# Predicted effects of substitutions in a 92-residue minibinder against an integrase zinc-binding domain-containing protein

The target is the integrase zinc-binding domain-containing protein from Coprinopsis marcescibilis.

Target sequence: MISLENEDSPQGISVPEIIQGQYNKCRFFRTVVHNPHQYKNFDLENDLLYMKLEDGRRVLAIPECKFNGRNIREIIIGEAHSLLAHLGTRKTLDYLTDHVWWKKIGQ

Starting binder sequence: SSALKEFVKYLRNFLSDFSPSLGEIIMFLINIILQYKVAGSISKKDVQRLMKEFVRSVGKRRGISDADVEKKLKEVDDNADEIYEMVKKFLQ

Structure prediction before any mutation:
Amino acid sequence: MISLENEDSPQGISVPEIIQGQYNKCRFFRTVVHNPHQYKNFDLENDLLYMKLEDGRRVLAIPECKFNGRNIREIIIGEAHSLLAHLGTRKTLDYLTDHVWWKKIGQ
Amino acid sequence: SSALKEFVKYLRNFLSDFSPSLGEIIMFLINIILQYKVAGSISKKDVQRLMKEFVRSVGKRRGISDADVEKKLKEVDDNADEIYEMVKKFLQ
Repeated sequence: MISLENEDSPQGISVPEIIQGQYNKCRFFRTVVHNPHQYKNFDLENDLLYMKLEDGRRVLAIPECKFNGRNIREIIIGEAHSLLAHLGTRKTLDYLTDHVWWKKIGQ
Repeated sequence: SSALKEFVKYLRNFLSDFSPSLGEIIMFLINIILQYKVAGSISKKDVQRLMKEFVRSVGKRRGISDADVEKKLKEVDDNADEIYEMVKKFLQ
């Protein structure tokens, strides 16, 4: 249900806002954040971790964290899959990996 | 399905000079869905905020000038009613 009375909502909700500052909850990303000189293919910007691709693009690293009792990675995959299926496309991972990353994302 | 395809076409046209990929559009749509499902509602201001984040993100990746990005952000505001109607149809 969409309500116009909520036009002044004080809280923004998006993937970056949900995961911002959540990297310490994931062993690998905690290591990356604490050892920036050993992980030069990562940049930390405004408490968001980005992995640099060889072509100069950056992808947002998604930590393993829960949002409303669900794994955020599962939410991203599930919503992306649903949208792509409705658009007649079967390669969810190919489209996702242009924008997000985590260890073993393809598994 | 028709509303989703219509919104994707709208976004590609609105941002034709930025050439957003389908993946970028999908990430934007996920953020719309998250705002709606988590807050229980989505306002025109929410849509404008998310759309502007989308424009800035695509512009940065494409090396679009700050001036052209700002011009598009003003177009988001100028077309906010239309964008919001598209979002409402998408979320039905």

All structures and all effects on binding given here are outputs of structure prediction, and none has been measured in a laboratory.

1. The first variant carries three substitutions in the starting design: glutamate 24 to arginine and asparagine 31 to histidine, both in helix 2 of the binder, and arginine 61 to valine in helix 3. Computed binding goes down sharply, so the starting design remains the current lead. In that design, binder Glu24 lies against target His99 and hydrogen-bonds to it through its backbone. Binder Asn31 rests on target Ser14 and its side chain bonds to the backbone of Val15, while Arg61 hydrogen-bonds to His99. The variant is not placed reliably by the model, so its new contacts cannot be read. Valine has no polar group to replace that of Arg61, which may contribute, but the three effects cannot be separated.

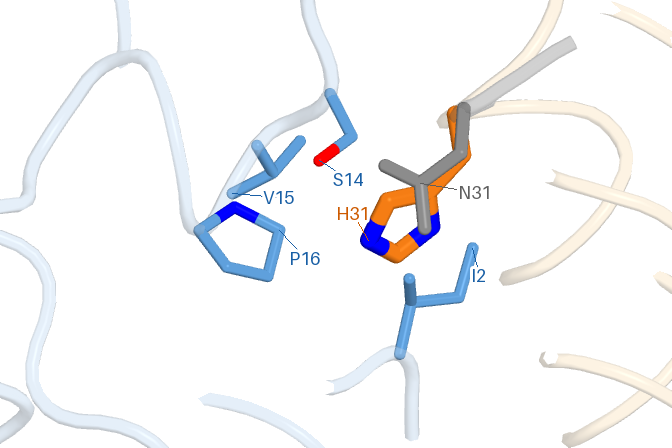
Close-up of asparagine 31 to histidine with target residues Ile2, Ser14, Val15 and Pro16; the old side chain is gray, the new one orange and the target's residues blue. Throughout, dashed lines are the polar contacts of just the one model drawn; the text follows the consensus of the predictions, so the two can differ.

2. Tyrosine 36 to glutamine in helix 2, serine 43 to asparagine in the following loop and arginine 61 to lysine in helix 3 make up the second variant. Together they are predicted to be damaging, and the current lead does not change. Position 36 has no lasting contact with the target before or after. Binder Ser43 loses its contact with target Glu7, and the unchanged Gln35 no longer rests on target Ile13. Lys61 keeps the hydrogen bond to target His99 and adds one to the backbone of Arg58. The small losses at the loop and at Gln35 may outweigh that addition, though the contacts do not settle the matter.

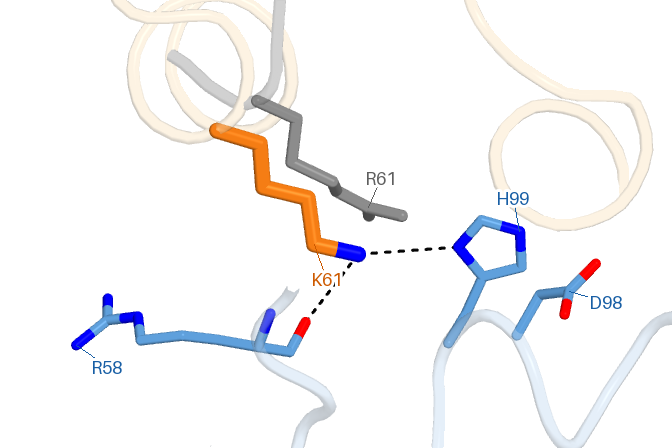
Close-up of arginine 61 to lysine with target residues Arg58, Asp98 and His99.

3. A single substitution follows, glutamate 24 to alanine in helix 2. It is predicted to be advantageous, and alanine 24 is carried forward in a new current lead. The glutamate side chain lies against target His99, and this packing disappears. The hydrogen bond to His99 survives, because it comes from the binder's backbone rather than from the side chain. The contact changes alone do not explain a gain; a small, uncharged side chain may simply suit this spot better.

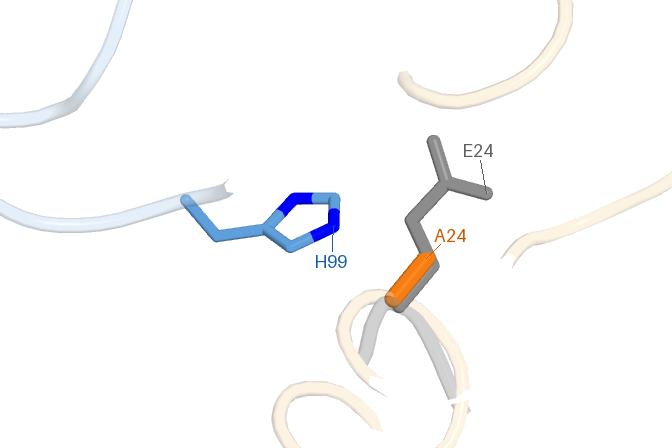
Close-up of glutamate 24 to alanine with target residue His99.

4. The next variant combines leucine 4 to isoleucine and lysine 5 to glycine, both in helix 1, with asparagine 31 to glutamine in helix 2. Computed binding falls steeply, and the lead stands. Beforehand, binder Leu4 packs against target Leu83 and Leu87, Lys5 has only a light touch on His86 and Leu87, and Asn31 holds Ser14 and the backbone of Val15. No trustworthy placement is available for the variant, so the fate of these contacts is unknown. Glutamine is longer than asparagine and may not fit the same hydrogen bond, but any of the three changes could be responsible.

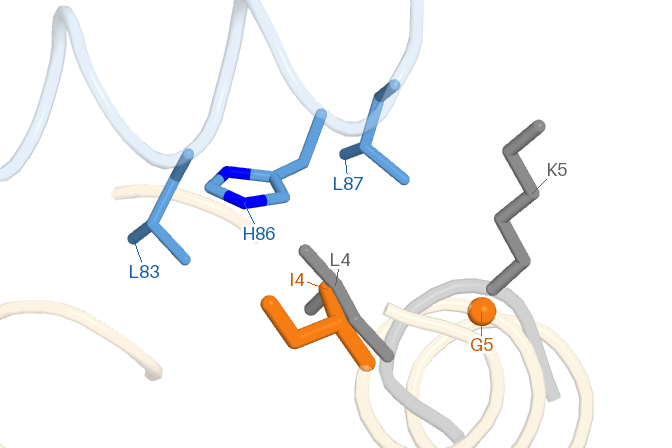
Close-up of leucine 4 to isoleucine and lysine 5 to glycine with target residues Leu83, His86 and Leu87.

5. Glutamine 35 to methionine and lysine 37 to arginine, near the end of helix 2, are tested as a pair. The pair is predicted to be strongly damaging and is not kept. In the current lead, the side chain of binder Gln35 hydrogen-bonds to the backbone of target Ile13, and Lys37 forms a salt bridge with target Glu79. The model gives no dependable position for the variant. Methionine cannot make the hydrogen bond of Gln35, whereas arginine keeps the positive charge of Lys37, so the change at 35 is the likelier source of trouble.

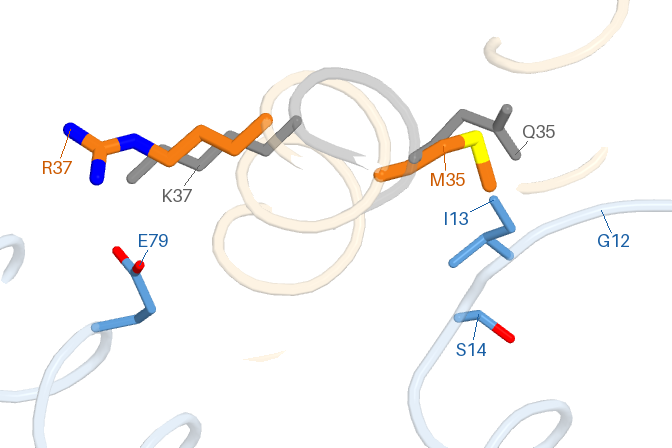
Close-up of lysine 37 to arginine and glutamine 35 to methionine, the variant laid onto the earlier design's pose, with target residues Gly12, Ile13, Ser14 and Glu79.

6. Isoleucine 26 to leucine, in the middle of helix 2, is a change of shape without a change of polarity. Computed binding goes down, and isoleucine is retained. Binder Ile26 sits against target Ala80, Leu83 and Leu84. Leu26 still meets the two leucines but loses Ala80, and the neighboring binder Leu22 also lets go of Leu84. The differently branched side chain probably fills this hydrophobic surface less well.

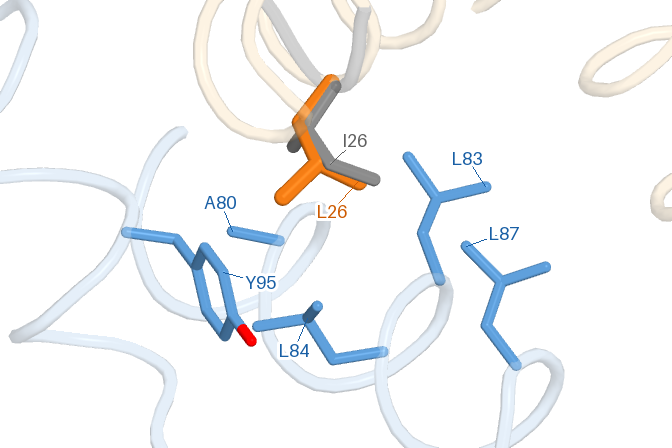
Close-up of isoleucine 26 to leucine with target residues Ala80, Leu83, Leu84, Leu87 and Tyr95.

7. Two helix 3 substitutions come together here, glutamate 53 to glutamine and lysine 60 to arginine. The pair is predicted to be advantageous, and both residues enter the current lead. Binder Glu53 makes only slight contact with target Ser14 and Pro16, and in the starting design it also sits near target Glu17, a like charge. Gln53 hydrogen-bonds to Ser14. Position 60 stays close to target Arg58, another like charge, before and after. Removing a negative charge near Glu17 may help, but the pair does not show how much each substitution contributes.

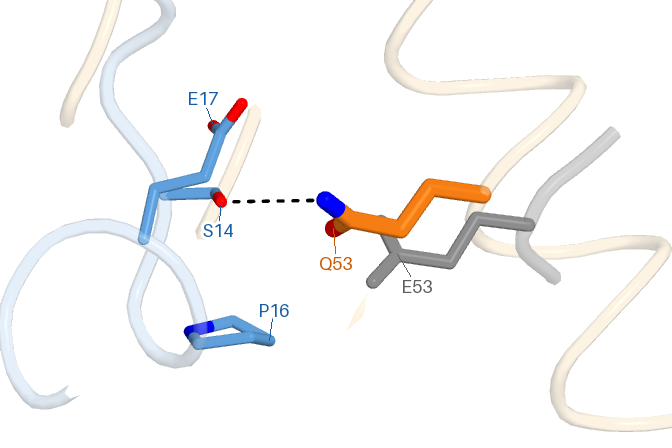
Close-up of glutamate 53 to glutamine with target residues Ser14, Pro16 and Glu17.

8. Valine 38 to lysine at the end of helix 2 and arginine 49 to glutamate in helix 3 form the next variant. Computed binding drops by a large margin, leaving the lead as it was. Binder Val38 packs on target Ile13 and Phe67, while Arg49 rests on Gly12 and forms a salt bridge with Glu17. The variant's pose is too uncertain to show what replaces these contacts. The likely problem is charge: lysine faces a hydrophobic patch, and glutamate faces a target glutamate.

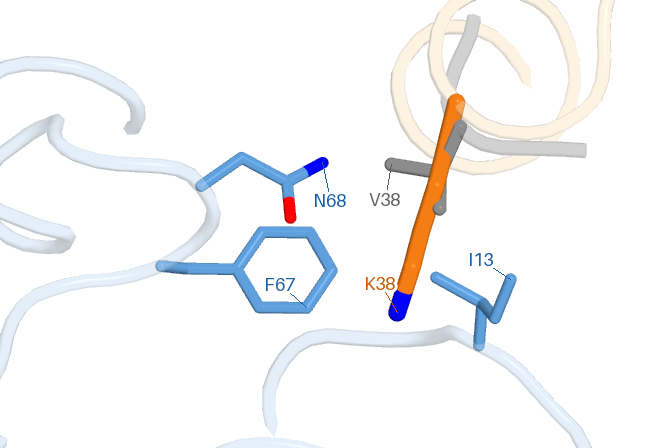
Close-up of valine 38 to lysine, the variant laid onto the earlier design's pose, with target residues Ile13, Phe67 and Asn68.

9. Three helix 2 positions change at once: leucine 22 to lysine, alanine 24 to valine and leucine 34 to asparagine. The combination is predicted to be severely damaging and is dropped. In the lead, binder Leu22 packs on target Leu84 and Tyr95, Ala24 keeps its backbone hydrogen bond to His99, and Leu34 lies against Ile75. The model cannot place the variant with confidence. Putting polar side chains where leucines meet hydrophobic target residues is a plausible cause, though valine 24 may also play a part.

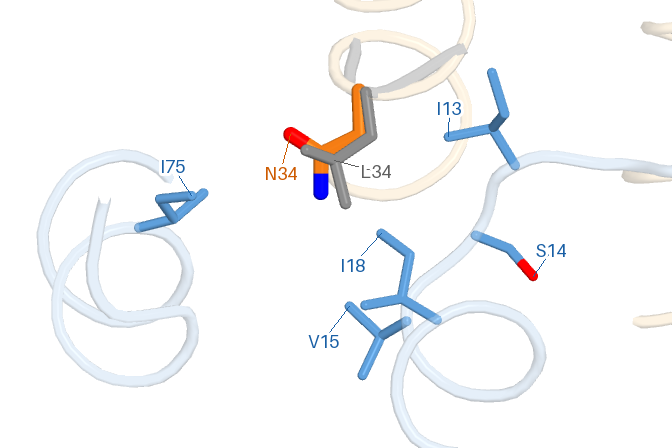
Close-up of leucine 34 to asparagine, the variant laid onto the earlier design's pose, with target residues Ile13, Ser14, Val15, Ile18 and Ile75.

10. Lysine 37 to leucine in helix 2 is joined by arginine 61 to isoleucine in helix 3. Computed binding goes down a long way, and neither substitution is adopted. Leu37 finds no lasting partner, so the salt bridge from Lys37 to target Glu79 is gone. Arg61 packs on target Arg57 and His99 and hydrogen-bonds to His99 and to the backbone of Asp98, despite the like charge of Arg57. Ile61 merely grazes Arg57, Arg58 and His99. New packing by binder Lys5 on Leu87 and by Met27 on Val15 does not compensate, probably because hydrophobic side chains cannot replace the lost polar links.

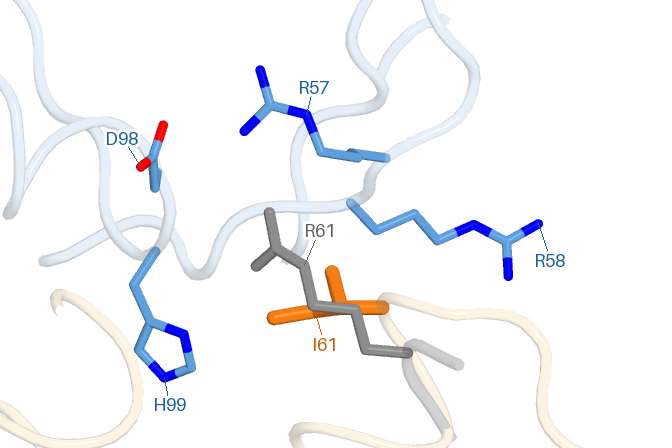
Close-up of arginine 61 to isoleucine with target residues Arg57, Arg58, Asp98 and His99.

11. The substitutions in this variant are serine 21 to alanine in the loop before helix 2, glutamine 35 to histidine in helix 2 and arginine 61 to lysine in helix 3. As a set they are predicted to be highly damaging, and the lead holds. Binder Ser21 gives up its hydrogen bond to target His99, leaving Ala21 with a faint touch. His35 still packs on Ile13 but no longer bonds to its backbone. Lys61 keeps its packing on His99 and its bond to the backbone of Asp98, but loses the hydrogen bond to His99 and the packing on Arg57. The combined loss of polar links is a reasonable explanation, with no single culprit identified.

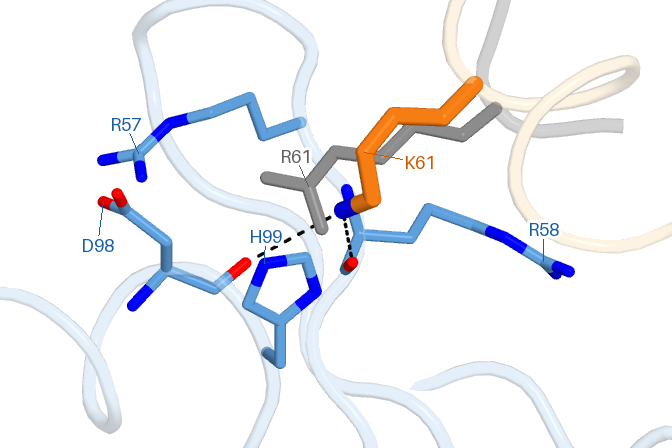
Close-up of arginine 61 to lysine with target residues Arg57, Arg58, Asp98 and His99.

12. Here alanine 24 to methionine and methionine 27 to glutamine, both in helix 2, accompany arginine 61 to methionine in helix 3. Computed binding again falls heavily, and the variant is set aside. Met24 packs on target His99 but loses the backbone hydrogen bond to it. Gln27 exchanges packing on His99 and Val100 for a hydrogen bond to Tyr95, and Met61 retains only slight contact with Arg58. Binder Leu22 leaves both Leu84 and Tyr95, although Ile30 now reaches Tyr95. The bulkier side chain at 24 may disturb the fit of helix 2, but the other two changes are just as open to suspicion.

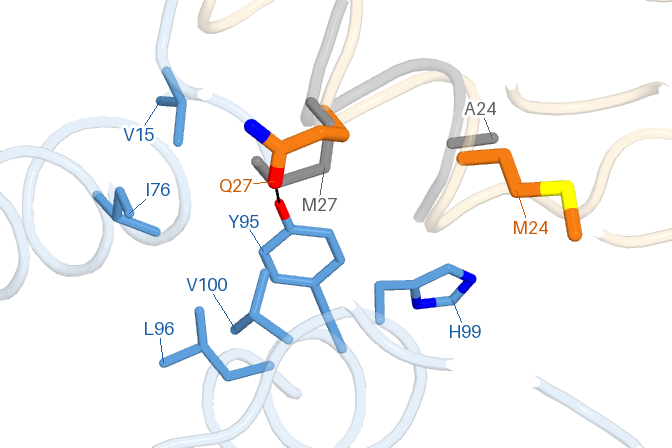
Close-up of methionine 27 to glutamine and alanine 24 to methionine with target residues Val15, Ile76, Tyr95, Leu96, His99 and Val100.

13. Leucine 4 to alanine in helix 1 is paired with leucine 34 to methionine in helix 2. The result is predicted to be damaging, though not among the steepest declines, and the lead is unchanged. Binder Leu4 packs on target Leu83 and Leu87, and Ala4 keeps no steady contact. Met34 holds Ile75 and adds Ile72, while Leu22 loses Leu84. Alanine is probably too short to cover the hydrophobic surface that leucine reaches.

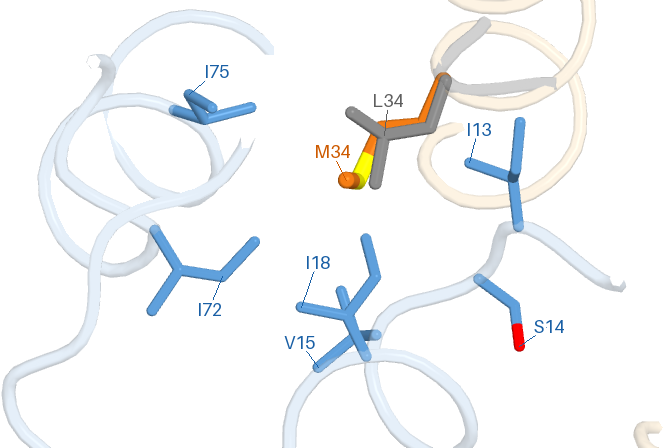
Close-up of leucine 34 to methionine with target residues Ile13, Ser14, Val15, Ile18, Ile72 and Ile75.

14. Isoleucine 30 to methionine is a lone substitution in helix 2. It is predicted to be very damaging, and isoleucine stays. Binder Ile30 packs on target Glu79 and Ala80; Met30 keeps both and adds Ile76. The listed contacts therefore do not explain the loss. Methionine's longer, more flexible side chain may fit the site poorly in a way that they do not show.

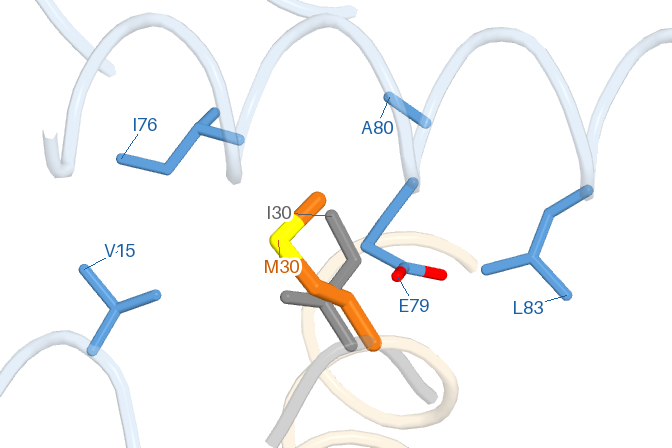
Close-up of isoleucine 30 to methionine with target residues Val15, Ile76, Glu79, Ala80 and Leu83.

15. This variant brings together leucine 4 to glutamine in helix 1, isoleucine 33 to arginine in helix 2 and arginine 61 to asparagine in helix 3. The trio is predicted to be advantageous, and all three residues join the current lead. Gln4 replaces packing on target Leu83 and Leu87 with a hydrogen bond to the backbone of Leu83. Arg33 still packs on Leu83 and adds a salt bridge with Glu79. Asn61 bonds to the backbone of Arg58 and Asp98 and packs on His99, without a like charge beside Arg57. Elsewhere, Ala24 now packs on His99 and Met27 on Val15; Ser21 trades its hydrogen bond to His99 for packing on Asp98, Val8 loses Leu87, and Leu22 loses Leu84. Better charge matching may underlie the gain, but credit cannot be divided among the three.

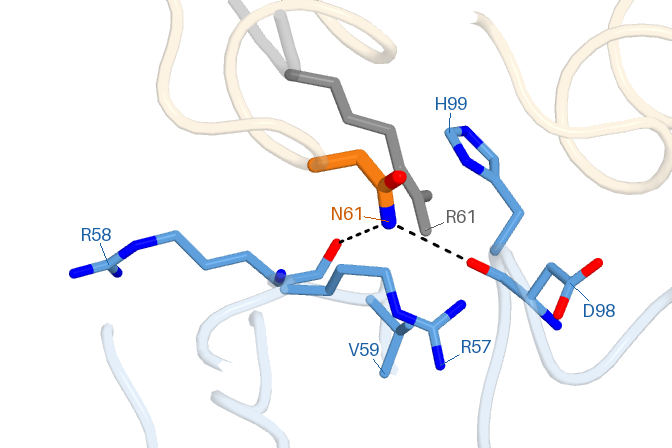
Close-up of arginine 61 to asparagine with target residues Arg57, Arg58, Val59, Asp98 and His99.

16. Lysine 37 to arginine in helix 2 now appears alone. It is predicted to be tolerated, leaving computed binding essentially unchanged, and lysine remains in the lead. Both side chains form a salt bridge with target Glu79, and binder Ile26 gains packing on Leu83 in the variant. The shared positive charge probably accounts for the near equivalence.

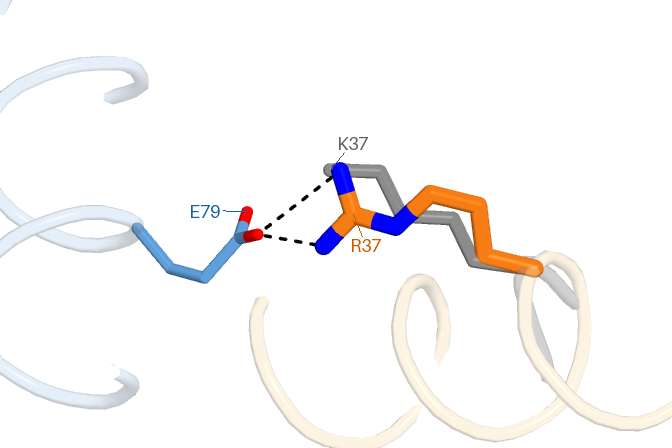
Close-up of lysine 37 to arginine with target residue Glu79.

The best design overall is the lead from paragraph 15, which combines alanine 24, glutamine 53, arginine 60, glutamine 4, arginine 33 and asparagine 61. Its computed binding is far better than that of the starting design, and its interface is predicted with confidence.

Final binder sequence: SSAQKEFVKYLRNFLSDFSPSLGAIIMFLINIRLQYKVAGSISKKDVQRLMKQFVRSVGRNRGISDADVEKKLKEVDDNADEIYEMVKKFLQ

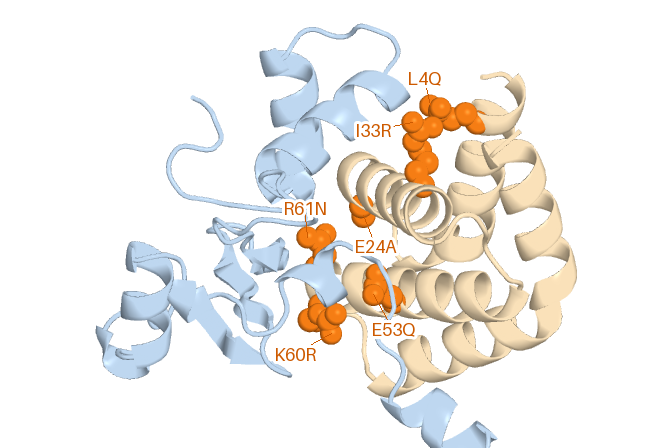
The whole final complex, with the target pale blue, the binder pale orange and the side chains that differ from the start shown as orange spheres.

For this target, the predictions favor a binder whose helix 2 carries most of the interface. Its hydrophobic positions meet target Leu83, Leu84, Ala80 and Tyr95, and shape matters there: isoleucine is preferred over leucine at 26 and over methionine at 30, each tested alone. Leu22, Met27 and Val38 also appear worth keeping hydrophobic, though their polar replacements were tested only in combinations. Position 24, beside His99, favors alanine over glutamate; arginine, valine and methionine there occur only in unsuccessful groups.

Target Glu79 calls for positive charge. Lysine and arginine are nearly interchangeable at 37, and arginine at 33 belongs to a favorable trio. Arg49 answers Glu17, near which a binder glutamate is best avoided. Asn31 and Gln35 reach the backbone of Val15 and Ile13, and every replacement tried at either position belongs to a losing variant.

In helix 3, position 61 favors a polar side chain that can reach the backbone of Arg58 and Asp98. Asparagine appears in a successful group, while valine, isoleucine, methionine and lysine appear only in unsuccessful ones. Glutamine 53 and arginine 60 are favored as a pair, and glutamine 4 only as part of its trio, so their separate values remain open.